# Nanobody mutations against a Piscirickettsiaceae transporter

The target is a transporter from Piscirickettsiaceae: MAIQMIQKSLLTMKKFKSALPSALLLIYFHPTLAWTAETEAQILLGGFYASGQSDITASSDSEVIGLPIGLNVQKGRWSGSVLTSYLNAYRKDDTLTNQSVSGIGDTFITLGYDLTQMPWITLSLNHKIPTGSVEKGLSTGEADTGVQLDYFNTLSTSNSVFASVGYKSVGRVSGVAMQDPMNASAGMSHFLTKSVYIGGSIDYNESIYKELKDTTGVSLFSGISLSKRHQLLLTTYYDNTDSYQISANISIALFD

The starting nanobody, numbered sequentially, is: QVQLQESGGGLVQAGGSLRLSCAASGTIRRIIVMGWYRQAPGKEREFVATINSNGGTDYADSVKGRFTISRDNAKNTVYLQMNSLKPEDTAVYYCAVHKMQFRAYGLFYLYWGQGTQVTVSS

Predicted starting complex, target first:
């Protein structure tokens, strides 16, 4: 009984798979026909190192190296993004293993809508697709869905303020004490030159794991316009769990 | 992809006035600051004036009281009214904008116009 049901499911999946690749190939070969002068897109590439508490590893003490890659698209009031990472993770508080794991992480999709301009208020829906390996501990295997509200305004010609608040409904893993976290942040930025800005924020985050601590931390960041198409973003972070992160990302505009 | 088109440059005698315009087109949503810079021959490009989305302004000391920046948000156009012009105001005037790219970070892109010549004769 179970073997026959599995065999029927596999046959159904094979037929479905052969149709999907063809449709994706046609769409992929004509991306420029979908782009208009009112559309912007960027590729994001970078790296980060994080030490301490991590929801990625479900661990209070770990090291994570990540190589994120993403795509951002904006048209009118709408924005969207897709982000994934290649990860190397080592849990220092795991006494049963003394080895790191590597693989793709989860994939994050965002759809945003600008509610207002001047000040800018944006409402976003966020979705996590569990593309990371559950066996390696790089994913819960469950999807998450959340909402984010972002505020931005200028105080002067060189100074800006921003704030964000969000809430996430997380997919539950049996036998794991989990919760639906909120986050909030507020900060400022300042242009040092027409091409260089700095800023900082206070960031509050609840963990998806009840046994991990809620974090309150500080981010410091700098953005550098390297060219018309290339932006460099450098970020550091430190929080109340003595966890920290450093990152460097480049944004590359796809259209003139 | 923001395109900036300056206009209103030209030749004027000292003590005269000119009004520069810069119209932004293309992907103009989320432009947060617009401004003017100038470059005289053999010199570095220097700040003249900026205006933010809320109408807040900033001026270089050398132009305060003589120049006025203003913005028409509906047209995505910035203006520079230049009064009491001096020969040292002679330069190519460039329009520039900062655009907020994405999210609350305020990741910003900088766009420049092609410039318009202002010449003030003695």
């Amino acid at each position: 009984m179970a073997i026959q049901m599995i065999q029927k499911s596999l046959l159904t999946m094979k037929k479905f798979k052969s149709a999907l690749p063809s449709a994706l190939l046609l769409i992929y070969f004509h991306p420029t026909l979908a782009w208009t002068a009112e559309t912007e897109a960027q590729i994001l590439l970078g790296g980060f190192y994080a030490s301490g508490q991590s929801d990625i590893t479900a661990s209070s003490d770990s090291e994570v190296i990540g190589l994120p890659i993403g795509l951002n698209v904006q048209k009118g009031r709408w924005s969207g993004s897709v982000l994934t990472s290649y990860l190397n993770a080592y849990r220092k508080d795991d006494t049963l293993t003394n080895q790191s794991v590597s693989g793709i992480g989860d994939t994050f999709i965002t759809l945003g809508y600008d509610l207002t301009q001047m000040p800018w208020i944006t409402l976003s829906l966020n979705h996590k697709i569990p593309t990371g390996s559950v066996e390696k501990g790089l994913s819960t295997g469950e999807a998450d869905t959340g909402v984010q509200l972002d505020y931005f305004n200028t105080l002067s010609t060189s100074n800006s303020v921003f704030a964000s608040v969000g809430y996430k409904s997380v997919g539950r893993v049996s036998g794991v004490a989990m919760q639906d976290p909120m986050n909030a942040s507020a900060g400022m930025s300042h242009f040092l030159t027409k091409s260089v800005y700095i800023g900082g924020s206070i960031d509050y985050n609840e963990s998806i794991y009840k046994e991990l601590k809620d974090t309150t931390g500080v981010s410091l960041f700098s953005g550098i316009s390297l060219s018309k198409r290339h932006q460099l973003l450098l970020t550091t972070y430190y929080d109340n769990t003595d966890s920290y992160q450093i990152s460097a990302n480049i944004s590359i505009a796809l259209f003139d | 992809q923001v395109q900036l088109q300056e206009s209103g440059g030209g030749l004027v005698q000292a003590g005269g006035s000119l009004r520069l315009s810069c119209a932004a087109s293309g992907t103009i949503r989320r432009i947060i600051v617009m401004g003017w810079y100038r470059q005289a021959p053999g010199k570095e490009r220097e700040f003249v004036a900026t205006i933010n989305s809320n109408g807040g302004t900033d001026y270089a000391d050398s132009v305060k009281g003589r120049f006025t920046i203003s913005r028409d948000n509906a047209k995505n156009t910035v203006y520079l009214q230049m009064n009491s012009l001096k020969p040292e105001d002679t330069a190519v005037y460039y329009c520039a904008v900062h655009k907020m790219q994405f999210r609350a970070y305020g990741l910003f892109y900088l766009y420049w116009g092609q410039g318009t010549q202002v010449t003030v004769s003695s």

Every structure and effect on binding here comes from computation, not experiment.

## Asp58Asn/His98Tyr

How does binding shift, if at all, with Asp58Asn/His98Tyr?

It is predicted to shift sharply downward. In the parent sequence, Asp58 rests against target Thr157, while His98 meets target Phe191 and Lys194, hydrogen-bonding to the latter's backbone. The variant cannot be placed reliably, and either mutation could be responsible.

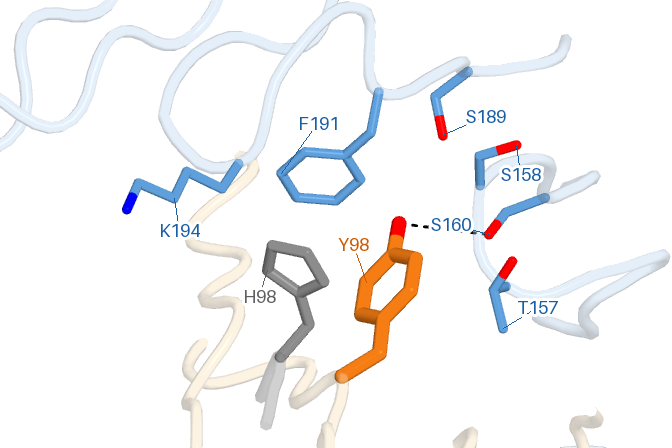
His98Tyr near target Phe191 and Lys194, with the old side chain gray, the new one orange and target residues blue. Each close-up shows one of several predicted models, with close polar atoms joined by dashes; the text follows the consensus of the predictions, so the two can differ.

## Asn52His

What consequence does Asn52His have for target engagement?

Much weaker engagement is predicted. Asn52, in CDR2, hydrogen-bonds to target Thr154 and the Ser156 backbone. Histidine's ring may be too bulky for this polar niche, though its position is uncertain.

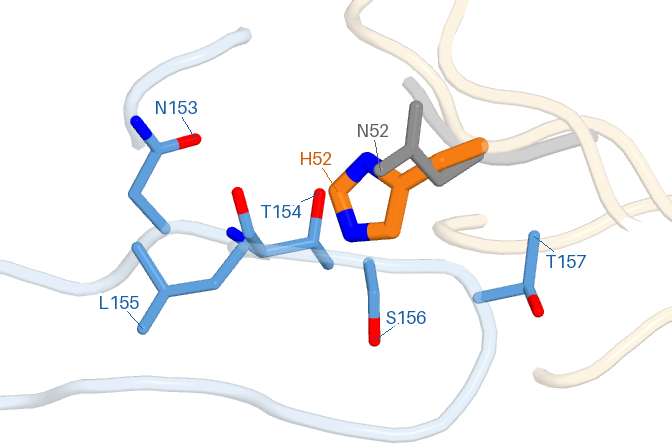
Asn52His, laid onto the earlier pose, beside target Thr154, Ser156 and Thr157.

## Arg103Pro

Is complex formation favoured or disfavoured by Arg103Pro?

Favoured, in the prediction. Arg103, in CDR3, only grazes target Thr110 and Ser124, whereas proline sits against target Asp150. Its ring restricts the backbone and may steady the loop. This variant becomes the parent sequence.

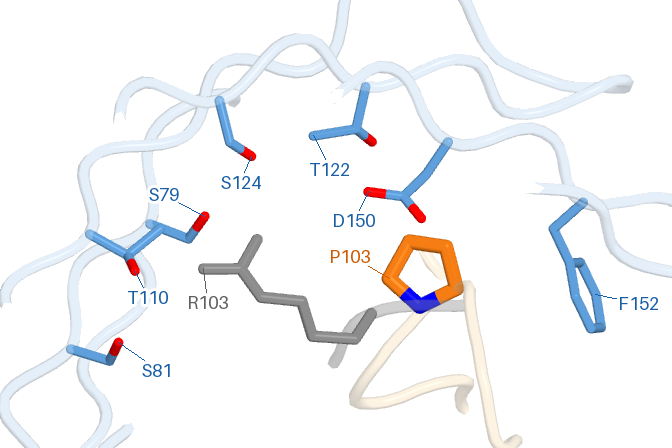
Arg103Pro among target Thr110, Ser124 and Asp150.

## Arg30Ser/Leu107Arg

How's binding affected by Arg30Ser/Leu107Arg?

Very negatively, as modelled. The trial removes Arg30's salt bridge to target Asp114 and puts a charge where Leu107 touches the hydrophobic target Leu233. Either could hurt, and no dependable pose emerges.

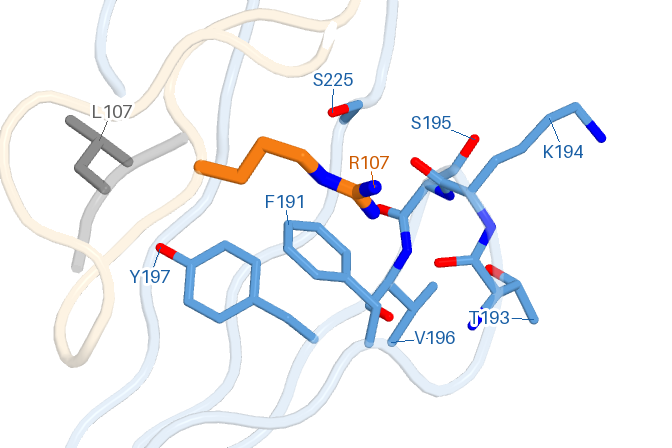
Leu107Arg, laid onto the earlier pose, with target Phe191, Lys194 and Tyr197.

## Gly56His/Phe108Ser

With Gly56His/Phe108Ser, is binding tightened or loosened?

Greatly loosened, by the look of the prediction. Gly56 hardly reaches target Thr157, but Phe108 nestles among target Phe152, Phe191 and Tyr197. Serine probably cannot fill that aromatic patch, although the placement is unreliable and histidine may share the blame.

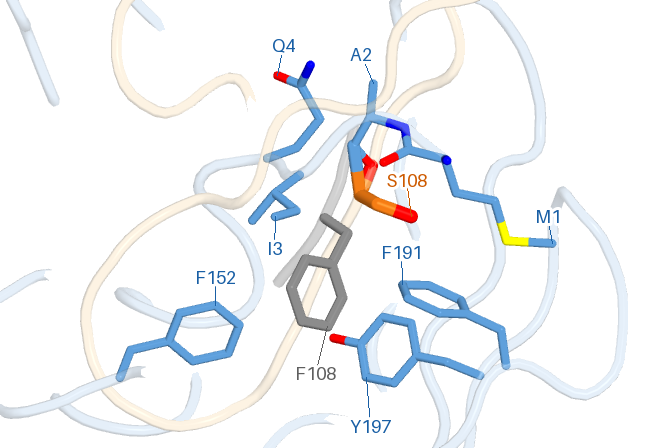
Phe108Ser with target Phe152, Phe191 and Tyr197.

## Ile32Tyr

Say we engineer Ile32Tyr into the binder. Gain, loss, or no real change?

A large predicted loss. Ile32, in CDR1, fits against target Trp120, Phe152 and Thr154. The variant's pose is unresolved, but a longer, hydroxyl-tipped ring plausibly crowds this site.

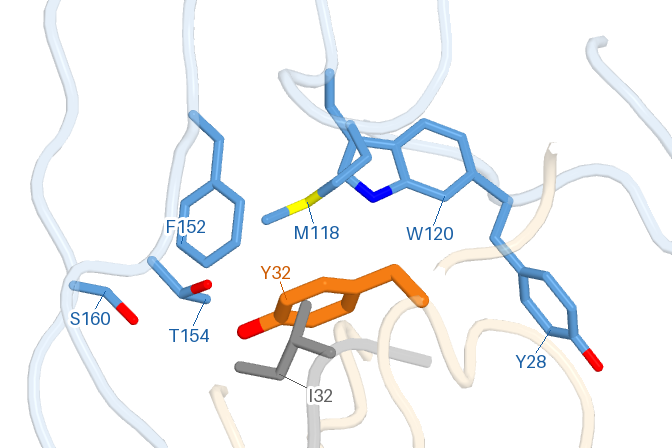
Ile32Tyr near target Trp120, Phe152 and Thr154.

## Asn54Leu

Which way, if any, does binding shift with Asn54Leu?

Far downward, the prediction says. Asn54, in CDR2, hydrogen-bonds to target Asn153 and Thr154. Leucine is similar in size but lacks the polar amide, which may explain why no convincing complex appears.

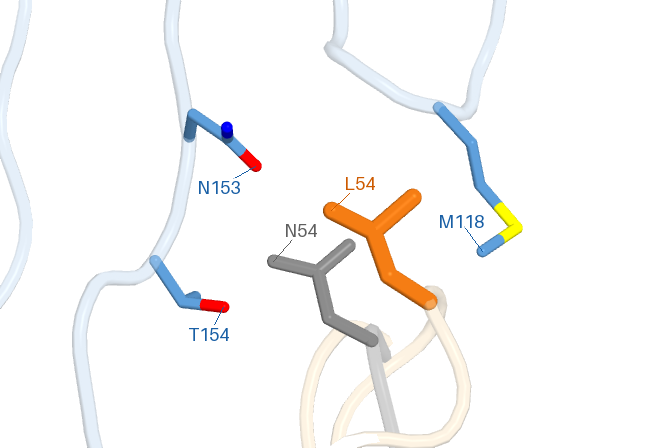
Asn54Leu beside target Asn153 and Thr154.

## Pro103Thr

What should we expect of Pro103Thr for target engagement?

Much weaker predicted engagement. Threonine only brushes target Asp150 and Phe152, and binder Arg29 and Tyr109 stop resting on target Gln117 and Gln42, respectively. Since proline outperforms both arginine and threonine, loop shape probably matters more here than polarity.

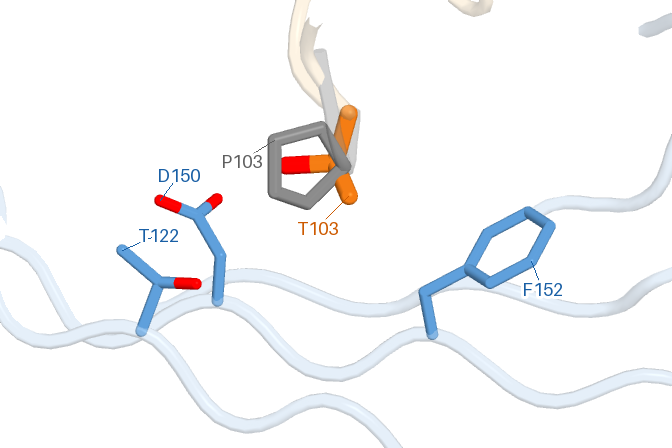
Pro103Thr near target Asp150 and Phe152.

## Ile32Tyr/Asn54His

Does Ile32Tyr/Asn54His favour or disfavour complex formation?

It strongly disfavours it in the model, leaving no trustworthy pose. Both Ile32's hydrophobic fit and Asn54's hydrogen-bonding amide give way to rings. Ile32Tyr is already damaging alone, so this trial says little about histidine.

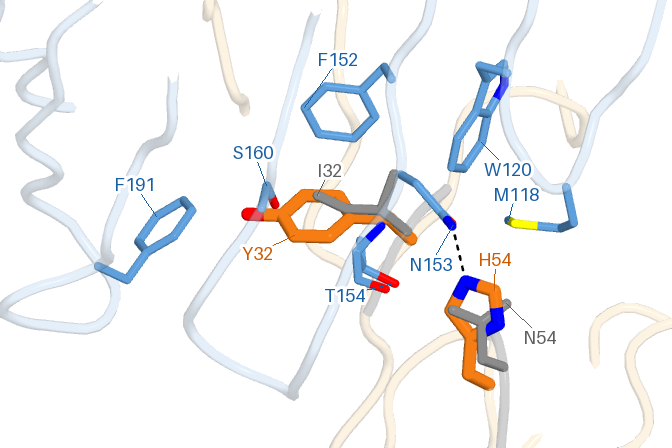
Ile32Tyr/Asn54His with target Trp120, Phe152, Asn153 and Thr154.

## Tyr111Lys

How is binding affected by Tyr111Lys?

The predicted effect is strongly negative. Tyr111, in CDR3, hydrogen-bonds to target Glu40. Lysine could in principle pair with that acid, yet the variant finds no secure placement. The aromatic ring may be what is missed.

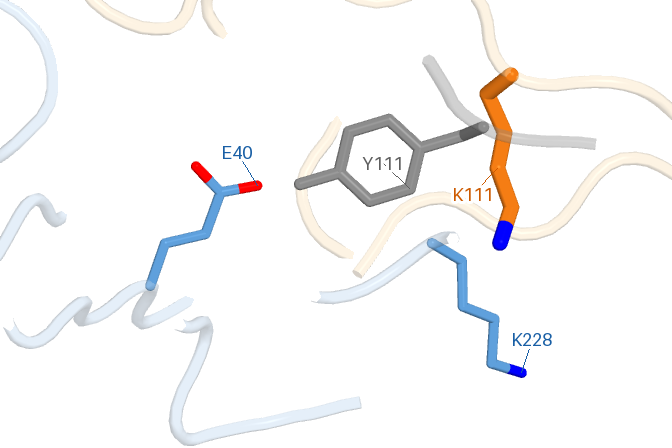
Tyr111Lys with target Glu40 and Lys228.

## Arg29Ser/Gln101Asp

Does Arg29Ser/Gln101Asp tighten or loosen binding?

It loosens modelled binding considerably. Arg29, despite lying near the like-charged target Arg77, forms a salt bridge with target Asp114 and hydrogen-bonds to target Gln117. Serine is short and uncharged, while Asp101 adds an acid where glutamine skims target Glu40. With the pose in doubt and both mutations present, neither can be singled out.

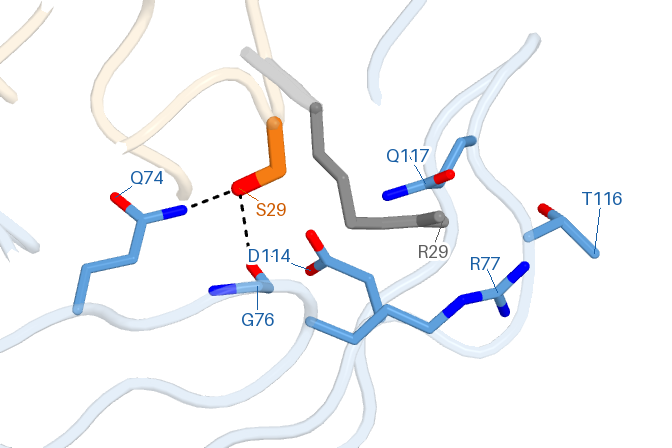
Arg29Ser near target Arg77, Asp114 and Gln117.

## Arg30Asn

Say we introduce Arg30Asn. Does binding gain, lose or hold?

It loses heavily in the prediction. Asparagine leans on target Trp120 but gives up the salt bridge to target Asp114. The nanobody shifts, and its Arg29 loses a hydrogen bond to target Gln117. Arginine's charge and reach seem to anchor CDR1, consistent with the earlier serine variant.

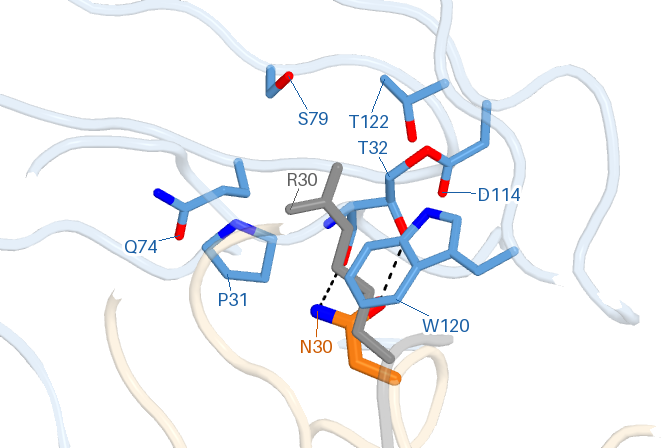
Arg30Asn near target Asp114 and Trp120.

## Ala104Ser/Tyr109Ala

How does binding shift, if at all, with Ala104Ser/Tyr109Ala?

Predicted binding shifts upward. Position 104 trades a faint contact with target Asp150 for one with target Leu233. Alanine at 109 gives up tyrosine's hydrogen bond to target Ser251 and most of its packing. Elsewhere, binder Ile32, Met100 and Leu107 gain contacts with target Phe191, Tyr197 and Gln231, respectively.

Removing a large ring may let CDR3 settle differently, though neither mutation is tested alone. Both join the parent sequence.

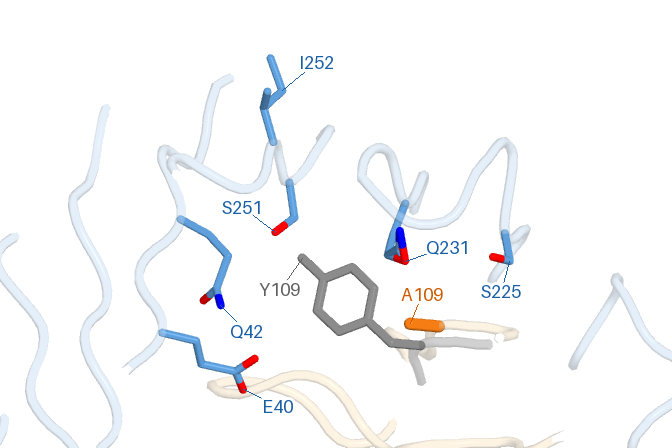
Tyr109Ala with target Gln42, Ser225, Gln231 and Ser251.

## Asn52Asp/Gly56Asn

What follows from Asn52Asp/Gly56Asn for target engagement?

Stronger engagement is predicted. Asp52 retains asparagine's shape and its hydrogen bond to target Thr154, though not the one to the Ser156 backbone. Where glycine offered little, Asn56 hydrogen-bonds to the backbone of target Leu155 and lies against target Ser156. Binder Gln101 also gains a hydrogen bond to target Ser251. The pair may extend CDR2's polar network, and both enter the parent sequence.

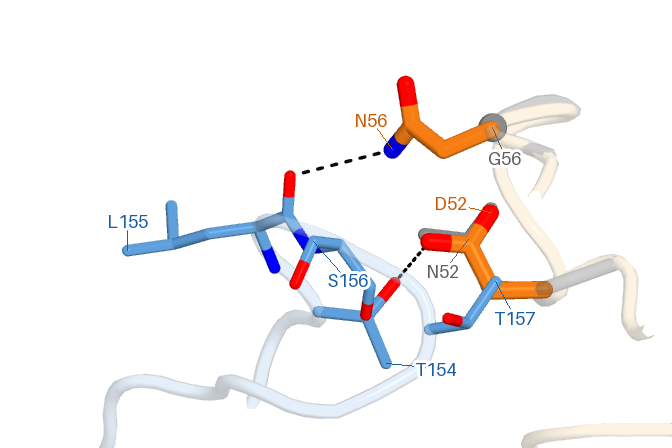
Asn52Asp/Gly56Asn along target Thr154, Leu155, Ser156 and Thr157.

## Asp52Gly/Tyr111Asn

Is complex formation favoured or disfavoured by Asp52Gly/Tyr111Asn?

Strongly disfavoured, as computed. Gly52 loses the hydrogen bond to target Thr154, and neighbouring Asn54 loses its bond to target Asn153. Tyr111 now lies against target Lys228, which asparagine scarcely reaches. Both mutations thin the interface, and their effects cannot be separated.

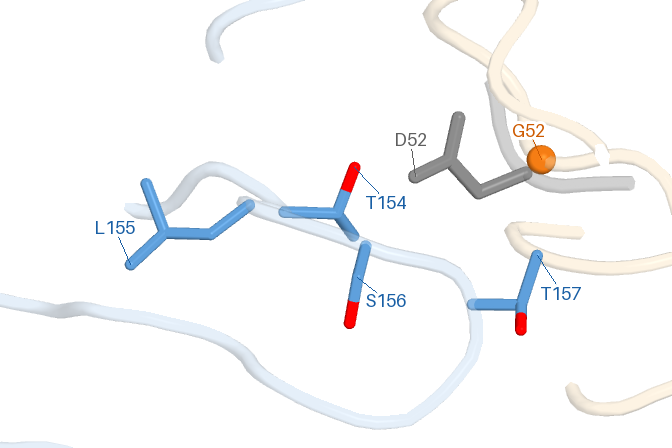
Asp52Gly beside target Thr154, Ser156 and Thr157.

## The resulting design

The best design carries Asn52Asp/Gly56Asn/Arg103Pro/Ala104Ser/Tyr109Ala. It is predicted to bind far better than the start, with a confidently modelled interface.

Its sequence is: QVQLQESGGGLVQAGGSLRLSCAASGTIRRIIVMGWYRQAPGKEREFVATIDSNGNTDYADSVKGRFTISRDNAKNTVYLQMNSLKPEDTAVYYCAVHKMQFPSYGLFALYWGQGTQVTVSS

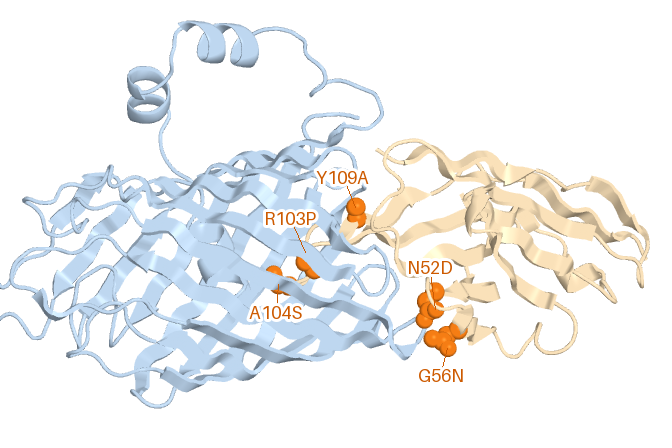
The whole final complex, with the target pale blue, the binder pale orange and side chains that differ from the start as orange spheres.

## What does this target want from a binder?

In CDR1, the predictions favour long, positive side chains at 29 and 30, facing target Asp114, and a compact hydrophobic residue at 32, against target Phe152 and Phe191. In CDR2, they favour small hydrogen-bonding side chains at 52, 54 and 56, along target Asn153 to Thr157.

In CDR3, they favour proline at 103, serine at 104 together with alanine at 109, and tyrosine at 111. His98, Leu107 and Phe108 also appear worth keeping, the last against target Phe191 and Tyr197, though each changes only alongside another mutation.

The predictions argue against bulky rings at 32 or 52, a hydrophobic residue at 54, threonine at 103, lysine at 111, and losing the charge at 30.